A binder for this site on the FCD domain protein had to cover aromatic and aliphatic side chains spread over helices and loops, while accommodating the polar groups among them. Burying greasy surface is generally favorable, but burying a polar group without a partner carries a cost. Nothing was measured here: every structure and outcome came from a structure prediction model.

Target sequence: MIELSAHPKPNPDIAKPMVREDLEVATAIMTYAIRKNLAGFHFSGIRIPAIIQAWVPGNDLPDVESFATEVAIFQEHLHERIVALAHNQRMVREIWSLNAKTRRFRECELRKPEAARDVLDKMAALVNALFNRNEELCSTILFQCTERHFGLLVEIASAETPTKGPRTRSHVVPRHGAHIKRR

Starting minibinder, 69 residues: SNDFAFQILYILTQASKGVYKESFEALQALNRKGLSSKDYKMQLKVLYEAAKRPDPEMAEIIKREIERQ

In silico complex, binder last:
Amino acid sequence: MIELSAHPKPNPDIAKPMVREDLEVATAIMTYAIRKNLAGFHFSGIRIPAIIQAWVPGNDLPDVESFATEVAIFQEHLHERIVALAHNQRMVREIWSLNAKTRRFRECELRKPEAARDVLDKMAALVNALFNRNEELCSTILFQCTERHFGLLVEIASAETPTKGPRTRSHVVPRHGAHIKRR
Amino acid sequence: SNDFAFQILYILTQASKGVYKESFEALQALNRKGLSSKDYKMQLKVLYEAAKRPDPEMAEIIKREIERQ
């Protein structure tokens, strides 16, 4: 039997608004779950790949071909564990779907060295905030991750899809107007 | 403050598999590398609770380390 994909909108063009919306929903669900039950958070059973286990802030990024995929998968495991705090199976199923729909974008992000370094720094900060049960810091970090993702979407769209038709639309954001430069 | 986040995470995953002695030793090593006193004591308590029923002898050793903090 050939199934149609159940994914609402598998979209190879990662600059489309659907990826932005998916990332916003994921952040909202995780923020809600943390507000609801951060005291119950635990790391038992999380798999941590060796390349993440060995990384410390300030070090060079690992030079391995599987880096982007391994980090993207670890992000998904962390997202799932956070959303589990809500004790709401619908939210857990939603985060599974959002992880799958954003995987390709998150892997592209992790192939850019400055973005990958920021992703790792933010994940380390989030893990530490979860250890310390610091709800406000967890929320701040999750929001900062989302802001960075949006800036990168603009950069990727500017660099990767010069199709014949769209160039008459003059992009509002040259590659130097991205969120990253705003600091 | 975030320097050891992934190393602590790894230690906790080892403890969840029942590797309590090695987890305790790894946590002590992080303490010698500069893990804050607050974080060290917090992680010792987590490890104590994990070991308390399955490995009471190791749990008692961890408890004494907590009391020294």

The starting design lay against the target mainly through its first helix. Binder F6 packed against target I52, W55, M123 and A124, and binder L9 against target F43, I48 and F74. The binder's N-terminus hydrogen-bonded to target N128, and its third helix touched target N132. All changes below were made in the binder, each time on the current lead.

## Variant 1: positions 1 and 7

S1→E with Q7→I came out behind the starting design in the prediction. Binder S1 had bonded to target N128 through its backbone, and binder Q7 to the backbone of target Q53. An isoleucine side chain cannot make that second bond, a possible cost, but the variant could not be placed reliably enough to check.

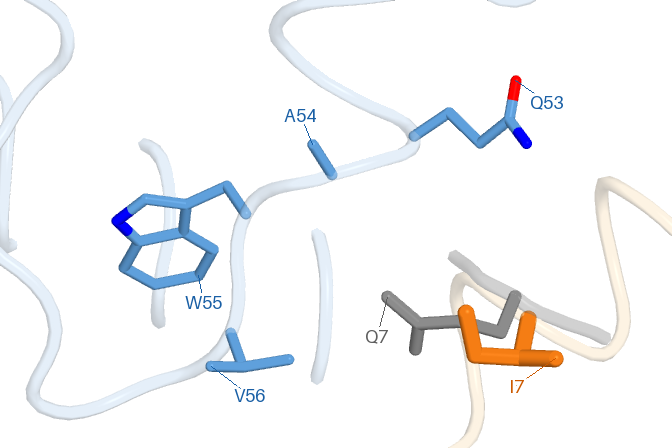
Q7→I overlaid on the earlier pose near target Q53, A54, W55 and V56, with the old side chain gray, the new one orange and target residues blue. Here and below, any dashes link polar atoms that lie close in one sampled model; the text goes by what most predictions agree on, which may be fewer bonds.

## Variant 2: positions 6, 8, 13 and 43

F6→Q, I8→Y, T13→E and Q43→D together fell far behind in the prediction, leaving no trustworthy pose. Glutamine replaced the binder ring that had filled a hydrophobic pocket, and tyrosine added bulk where binder I8 had met target F131. The acids replaced residues that had only grazed the target, mostly at nonpolar side chains. Any of these could have contributed.

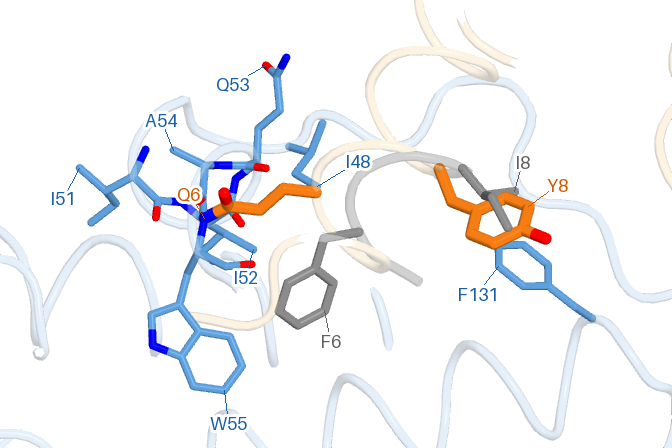
F6→Q and I8→Y overlaid on the earlier pose near target I52, W55 and F131.

## Variant 3: positions 3, 9, 39 and 42

D3→N, L9→E, D39→F and M42→L were expected to reduce affinity greatly, and the binding mode became uncertain. Binder D3 and D39 had been marginal contacts, while binder M42 had rested on target N132. The likeliest problem was glutamate at binder position 9, since a charge among target F43, I48 and F74 would lose water without gaining a partner.

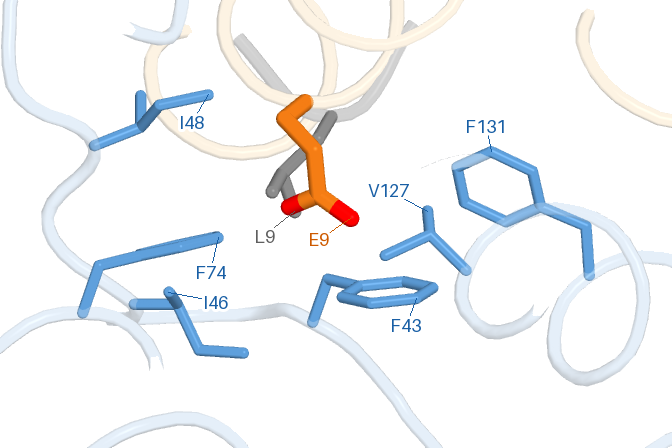
L9→E overlaid on the earlier pose near target F43, I48 and F74.

## Variant 4: positions 2, 9 and 13

N2→A, L9→A and T13→S came out far ahead in the prediction, and this variant became the current lead. Binder A2 gave up the asparagine's hydrogen bond to target N128 but packed against that residue and target A124. Binder A9 kept target F43 and I48 while no longer reaching target F74, and binder S13 only brushed the neighboring loop. Binder Q7 traded its bond to target Q53 for packing on target A54.

All the new side chains were smaller, which may have let the helix seat more comfortably, though no single change could be credited.

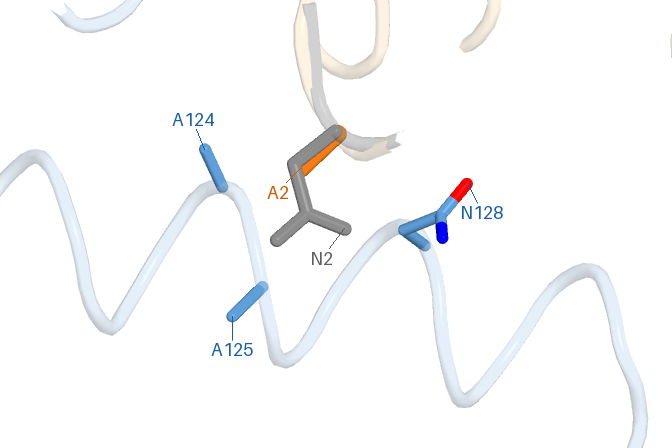
N2→A beside target A124, A125 and N128.

## Variant 5: positions 3 and 42

The prediction put D3→N with M42→V behind the current lead. Binder position 3 remained a glancing contact, and the shorter, branched valine hardly reached target N132, where methionine had packed. Binder Q7 regained its bond to target Q53 but left target A54, while binder F6 and A9 lost target L120 and I48, respectively. This suggested a small shift of the whole helix.

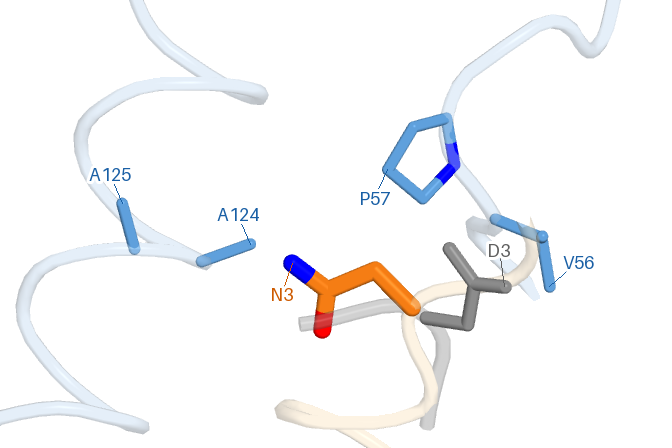
D3→N near target V56 and P57.

## Variant 6: positions 1, 3, 6 and 42

A large drop in affinity was expected from S1→F, D3→V, F6→I and M42→G, for which no dependable pose emerged. Binder positions 1 and 3 had made only light contact. Isoleucine, although hydrophobic, probably could not match the reach of the binder's F6 ring from target W55 to F74 and L120. Glycine removed the side chain resting on target N132 and may also have loosened the third helix.

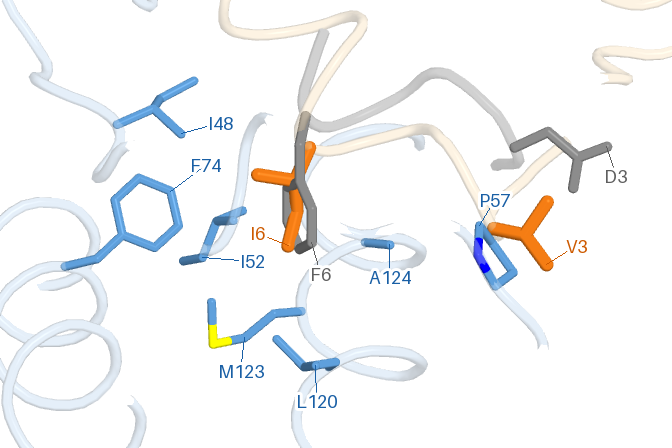
F6→I and D3→V near target I52, P57, F74, L120 and M123.

## Variant 7: positions 3 and 43

D3→E with Q43→V was expected to enhance affinity greatly and took over as the current lead. The longer glutamate packed on target V56, which aspartate had only skimmed. Valine packed on target F131, and binder M42 now joined it there. A nonpolar side chain plausibly suited that ring better than glutamine had, although the changes were not tested separately.

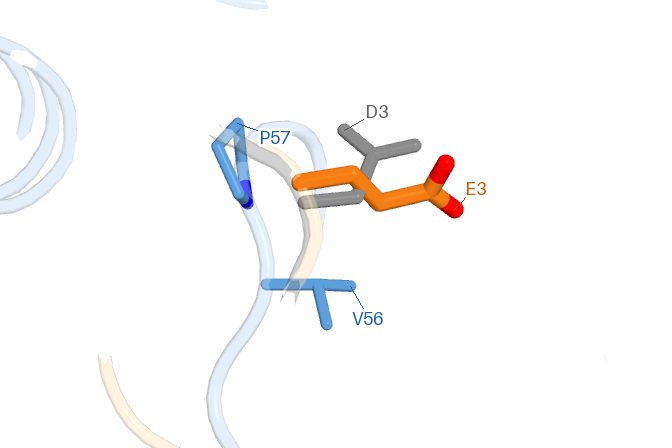
D3→E beside target V56 and P57.

## Variant 8: positions 6, 13 and 42

With F6→V, S13→R and M42→Q, the design came out far behind, and the prediction offered no reliable placement. Valine would leave much of the pocket by target W55 empty. Arginine was a bulky substitute for binder S13, which in the current lead bonded to the backbone of target I46. Glutamine brought a polar amide to where methionine had covered target F131.

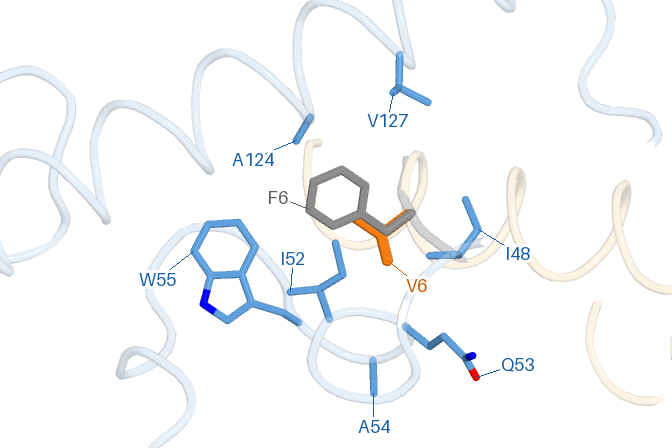
F6→V overlaid on the earlier pose near target I52, W55 and A124.

## Variant 9: positions 2, 5, 6 and 10

A2→L, A5→M, F6→L and Y10→I were expected to reduce affinity sharply. The pose was uncertain even though every new residue was hydrophobic. Binder A2 and A5 had lain against the helix carrying target A124 and N128, where longer side chains might not fit. The other changes removed the binder rings contacting target W55 and Q53.

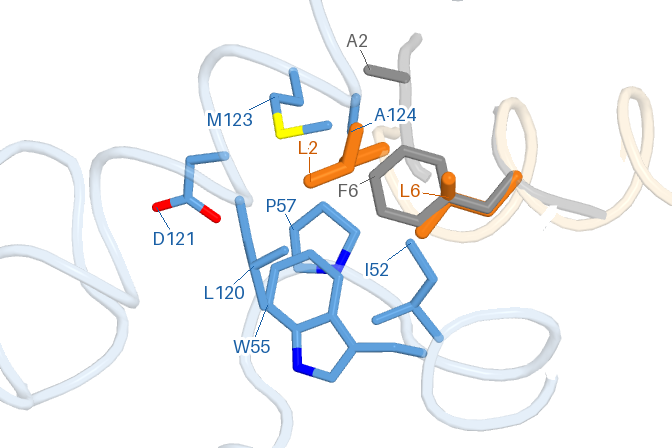
F6→L and A2→L overlaid on the earlier pose near target W55, L120, M123 and A124.

## Variant 10: positions 9, 12, 16 and 39

A9→L, L12→M, S16→L and D39→V landed far behind the current lead in the prediction. The restored leucine at binder position 9 reached further, adding target I46, F74 and V127. Binder M12 kept the old packing partners, and binder V39 stayed peripheral. However, binder L16 lost serine's bond to the backbone of target G45, binder S13 lost its bond to target I46, and binder A5 left target N128. The added bulk may have held the helix away from its polar partners.

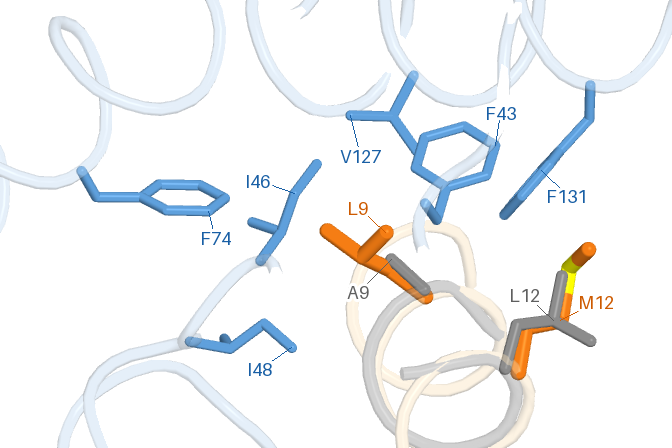
A9→L and L12→M among target F43, I48, F74, V127 and F131.

## Variant 11: positions 7, 43 and 45

Much lower affinity was expected for Q7→H, V43→Y and K45→R, which the model could not dock with confidence. Binder Q7 had both packed on target A54 and bonded to its backbone, a geometry histidine might not reproduce. Tyrosine may have been too large for valine's place against target F131. Binder K45 had made no lasting contact.

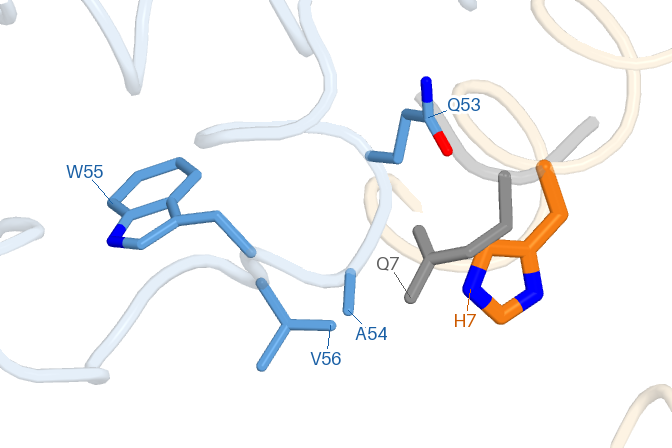
Q7→H overlaid on the earlier pose near target Q53, A54 and W55.

## Variant 12: positions 24 and 31

F24→Y with N31→Q came out about level with the current lead in the prediction and was not kept. Both were conservative changes in the binder's second helix, without steady target contact before or after.

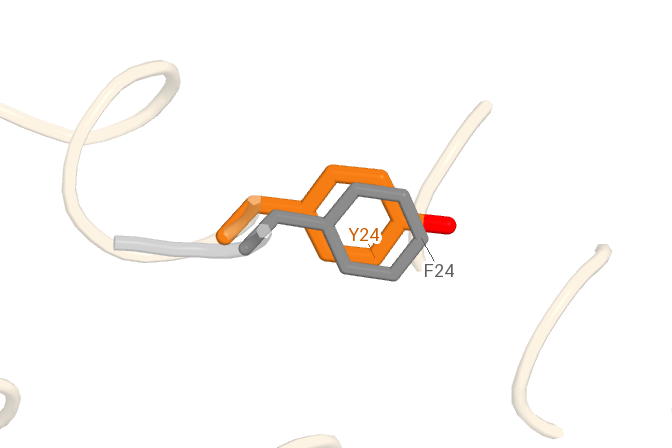
F24→Y, with no target residue close enough to draw.

## Variant 13: positions 24, 31 and 41

Combining F24→Y and N31→Q with K41→R likewise left predicted affinity essentially unchanged. Arginine preserved the charge at another binder position away from the target. A hydrogen bond appeared between binder S16 and target S44, but brought no clear advantage, and the current lead stayed.

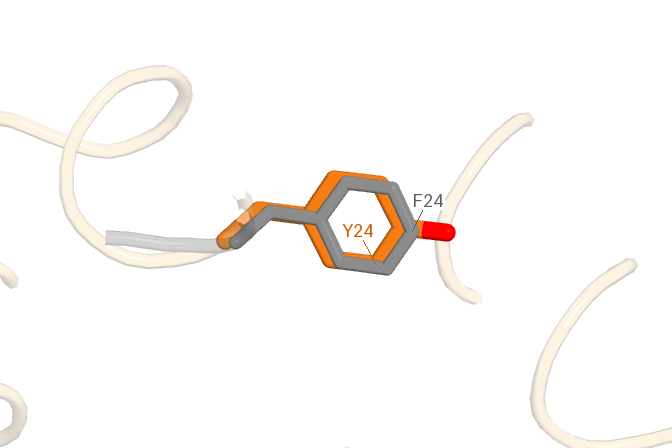
F24→Y in this variant, with no target residue within drawing range.

## Variant 14: positions 2, 7, 10 and 42

A2→I, Q7→G, Y10→F and M42→L trailed far behind in the prediction. Binder I2 added target A125, binder L42 kept target F131, and binder S1 bonded to target N128. Against that, glycine abandoned the packing and hydrogen bond at target A54, and binder F10 kept target Q53 but lost I48. Glycine also tends to destabilize helices, making it a plausible but unproven cause.

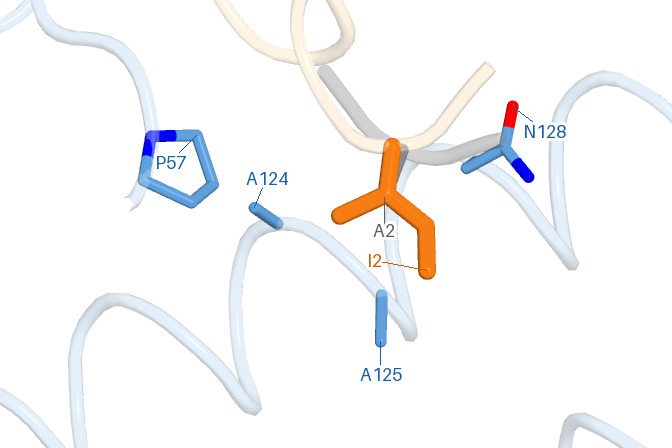
A2→I beside target A124, A125 and N128.

## Variant 15: positions 3 and 28

E3→F with Q28→K made little difference to expected affinity and was not carried forward. Phenylalanine packed on target V56 as glutamate had, suggesting that reach mattered more than charge there. Binder position 28 stayed clear of the target.

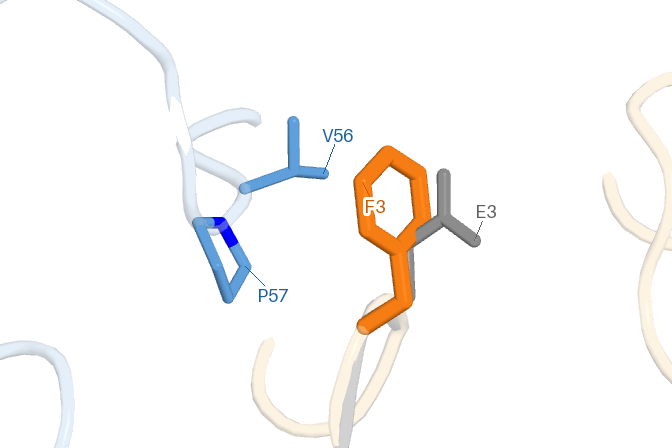
E3→F beside target V56 and P57.

## Variant 16: positions 8 and 9

The prediction placed I8→E with A9→F far behind, with no credible pose. Glutamate put a charge where binder I8 had covered target F131. Phenylalanine probably crowded the space against target F43 and I48, where alanine had sufficed.

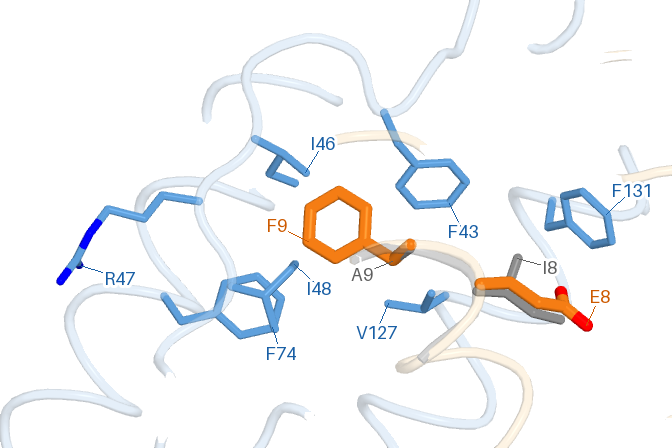
A9→F and I8→E overlaid on the earlier pose near target F43, I48 and F131.

## Variant 17: positions 28, 31, 46 and 54

Q28→K, N31→Q, V46→L and P54→G came out ahead in the prediction and became the current lead. Only leucine made a steady contact, reaching target F131 where valine had not. Binder S1 and D39 gained hydrogen bonds to target N128, and binder F6 added target Q53. Binder A5, Y10 and L12 lost target N128, I48 and F131, respectively.

Q28→K and N31→Q had appeared in neutral variants, so V46→L was the likeliest contributor, but an indirect effect of P54→G could not be excluded.

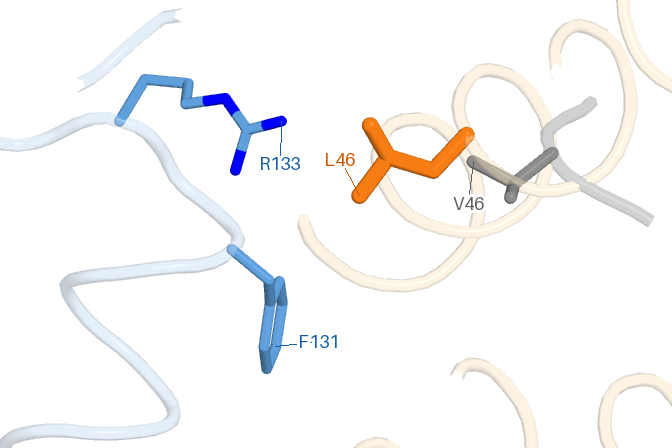
V46→L beside target F131 and R133.

## The resulting design

Variant 17 was the best overall, far ahead of the start in the prediction and with a confidently modelled interface. It carried N2→A, D3→E, L9→A, T13→S, Q28→K, N31→Q, Q43→V, V46→L and P54→G.

Final sequence: SAEFAFQIAYILSQASKGVYKESFEALKALQRKGLSSKDYKMVLKLLYEAAKRGDPEMAEIIKREIERQ

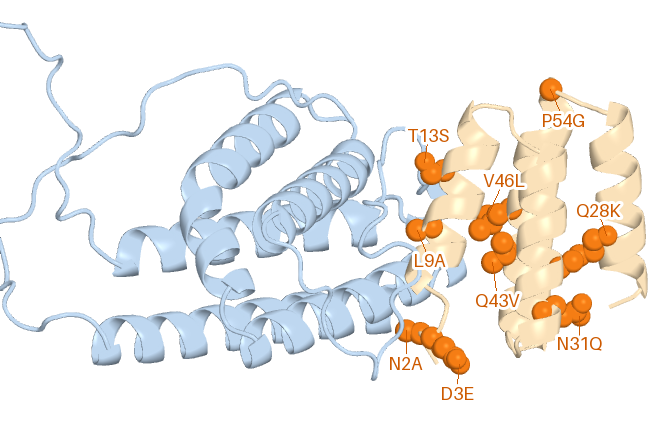
The final complex, with the target pale blue, the binder pale orange and side chains that differ from the start as orange spheres.

The predictions favored a first helix anchored by binder F6 in the pocket of target I52, W55, F74, L120, M123 and A124. Every variant replacing that ring fared much worse, though always with other changes present. Small residues were favored along the same face: alanine at binder positions 2, 5 and 9, and serine at 13 and 16 beside the target loop from F43 to I46. Binder Q7, Y10 and L12 added packing on target A54, Q53 and F43, respectively.

Around target F131, the predictions favored nonpolar side chains of moderate size, supplied by binder I8, M42, V43 and L46. At the rim, they favored a side chain at binder position 3 long enough to reach target V56, and hydrogen bonds from binder D39 to target N128 and N132. The changes to avoid, as far as these combined variants showed, were charges against the hydrophobic patches, extra bulk where the first helix lay close to the target, and glycine in place of a contacting helical residue.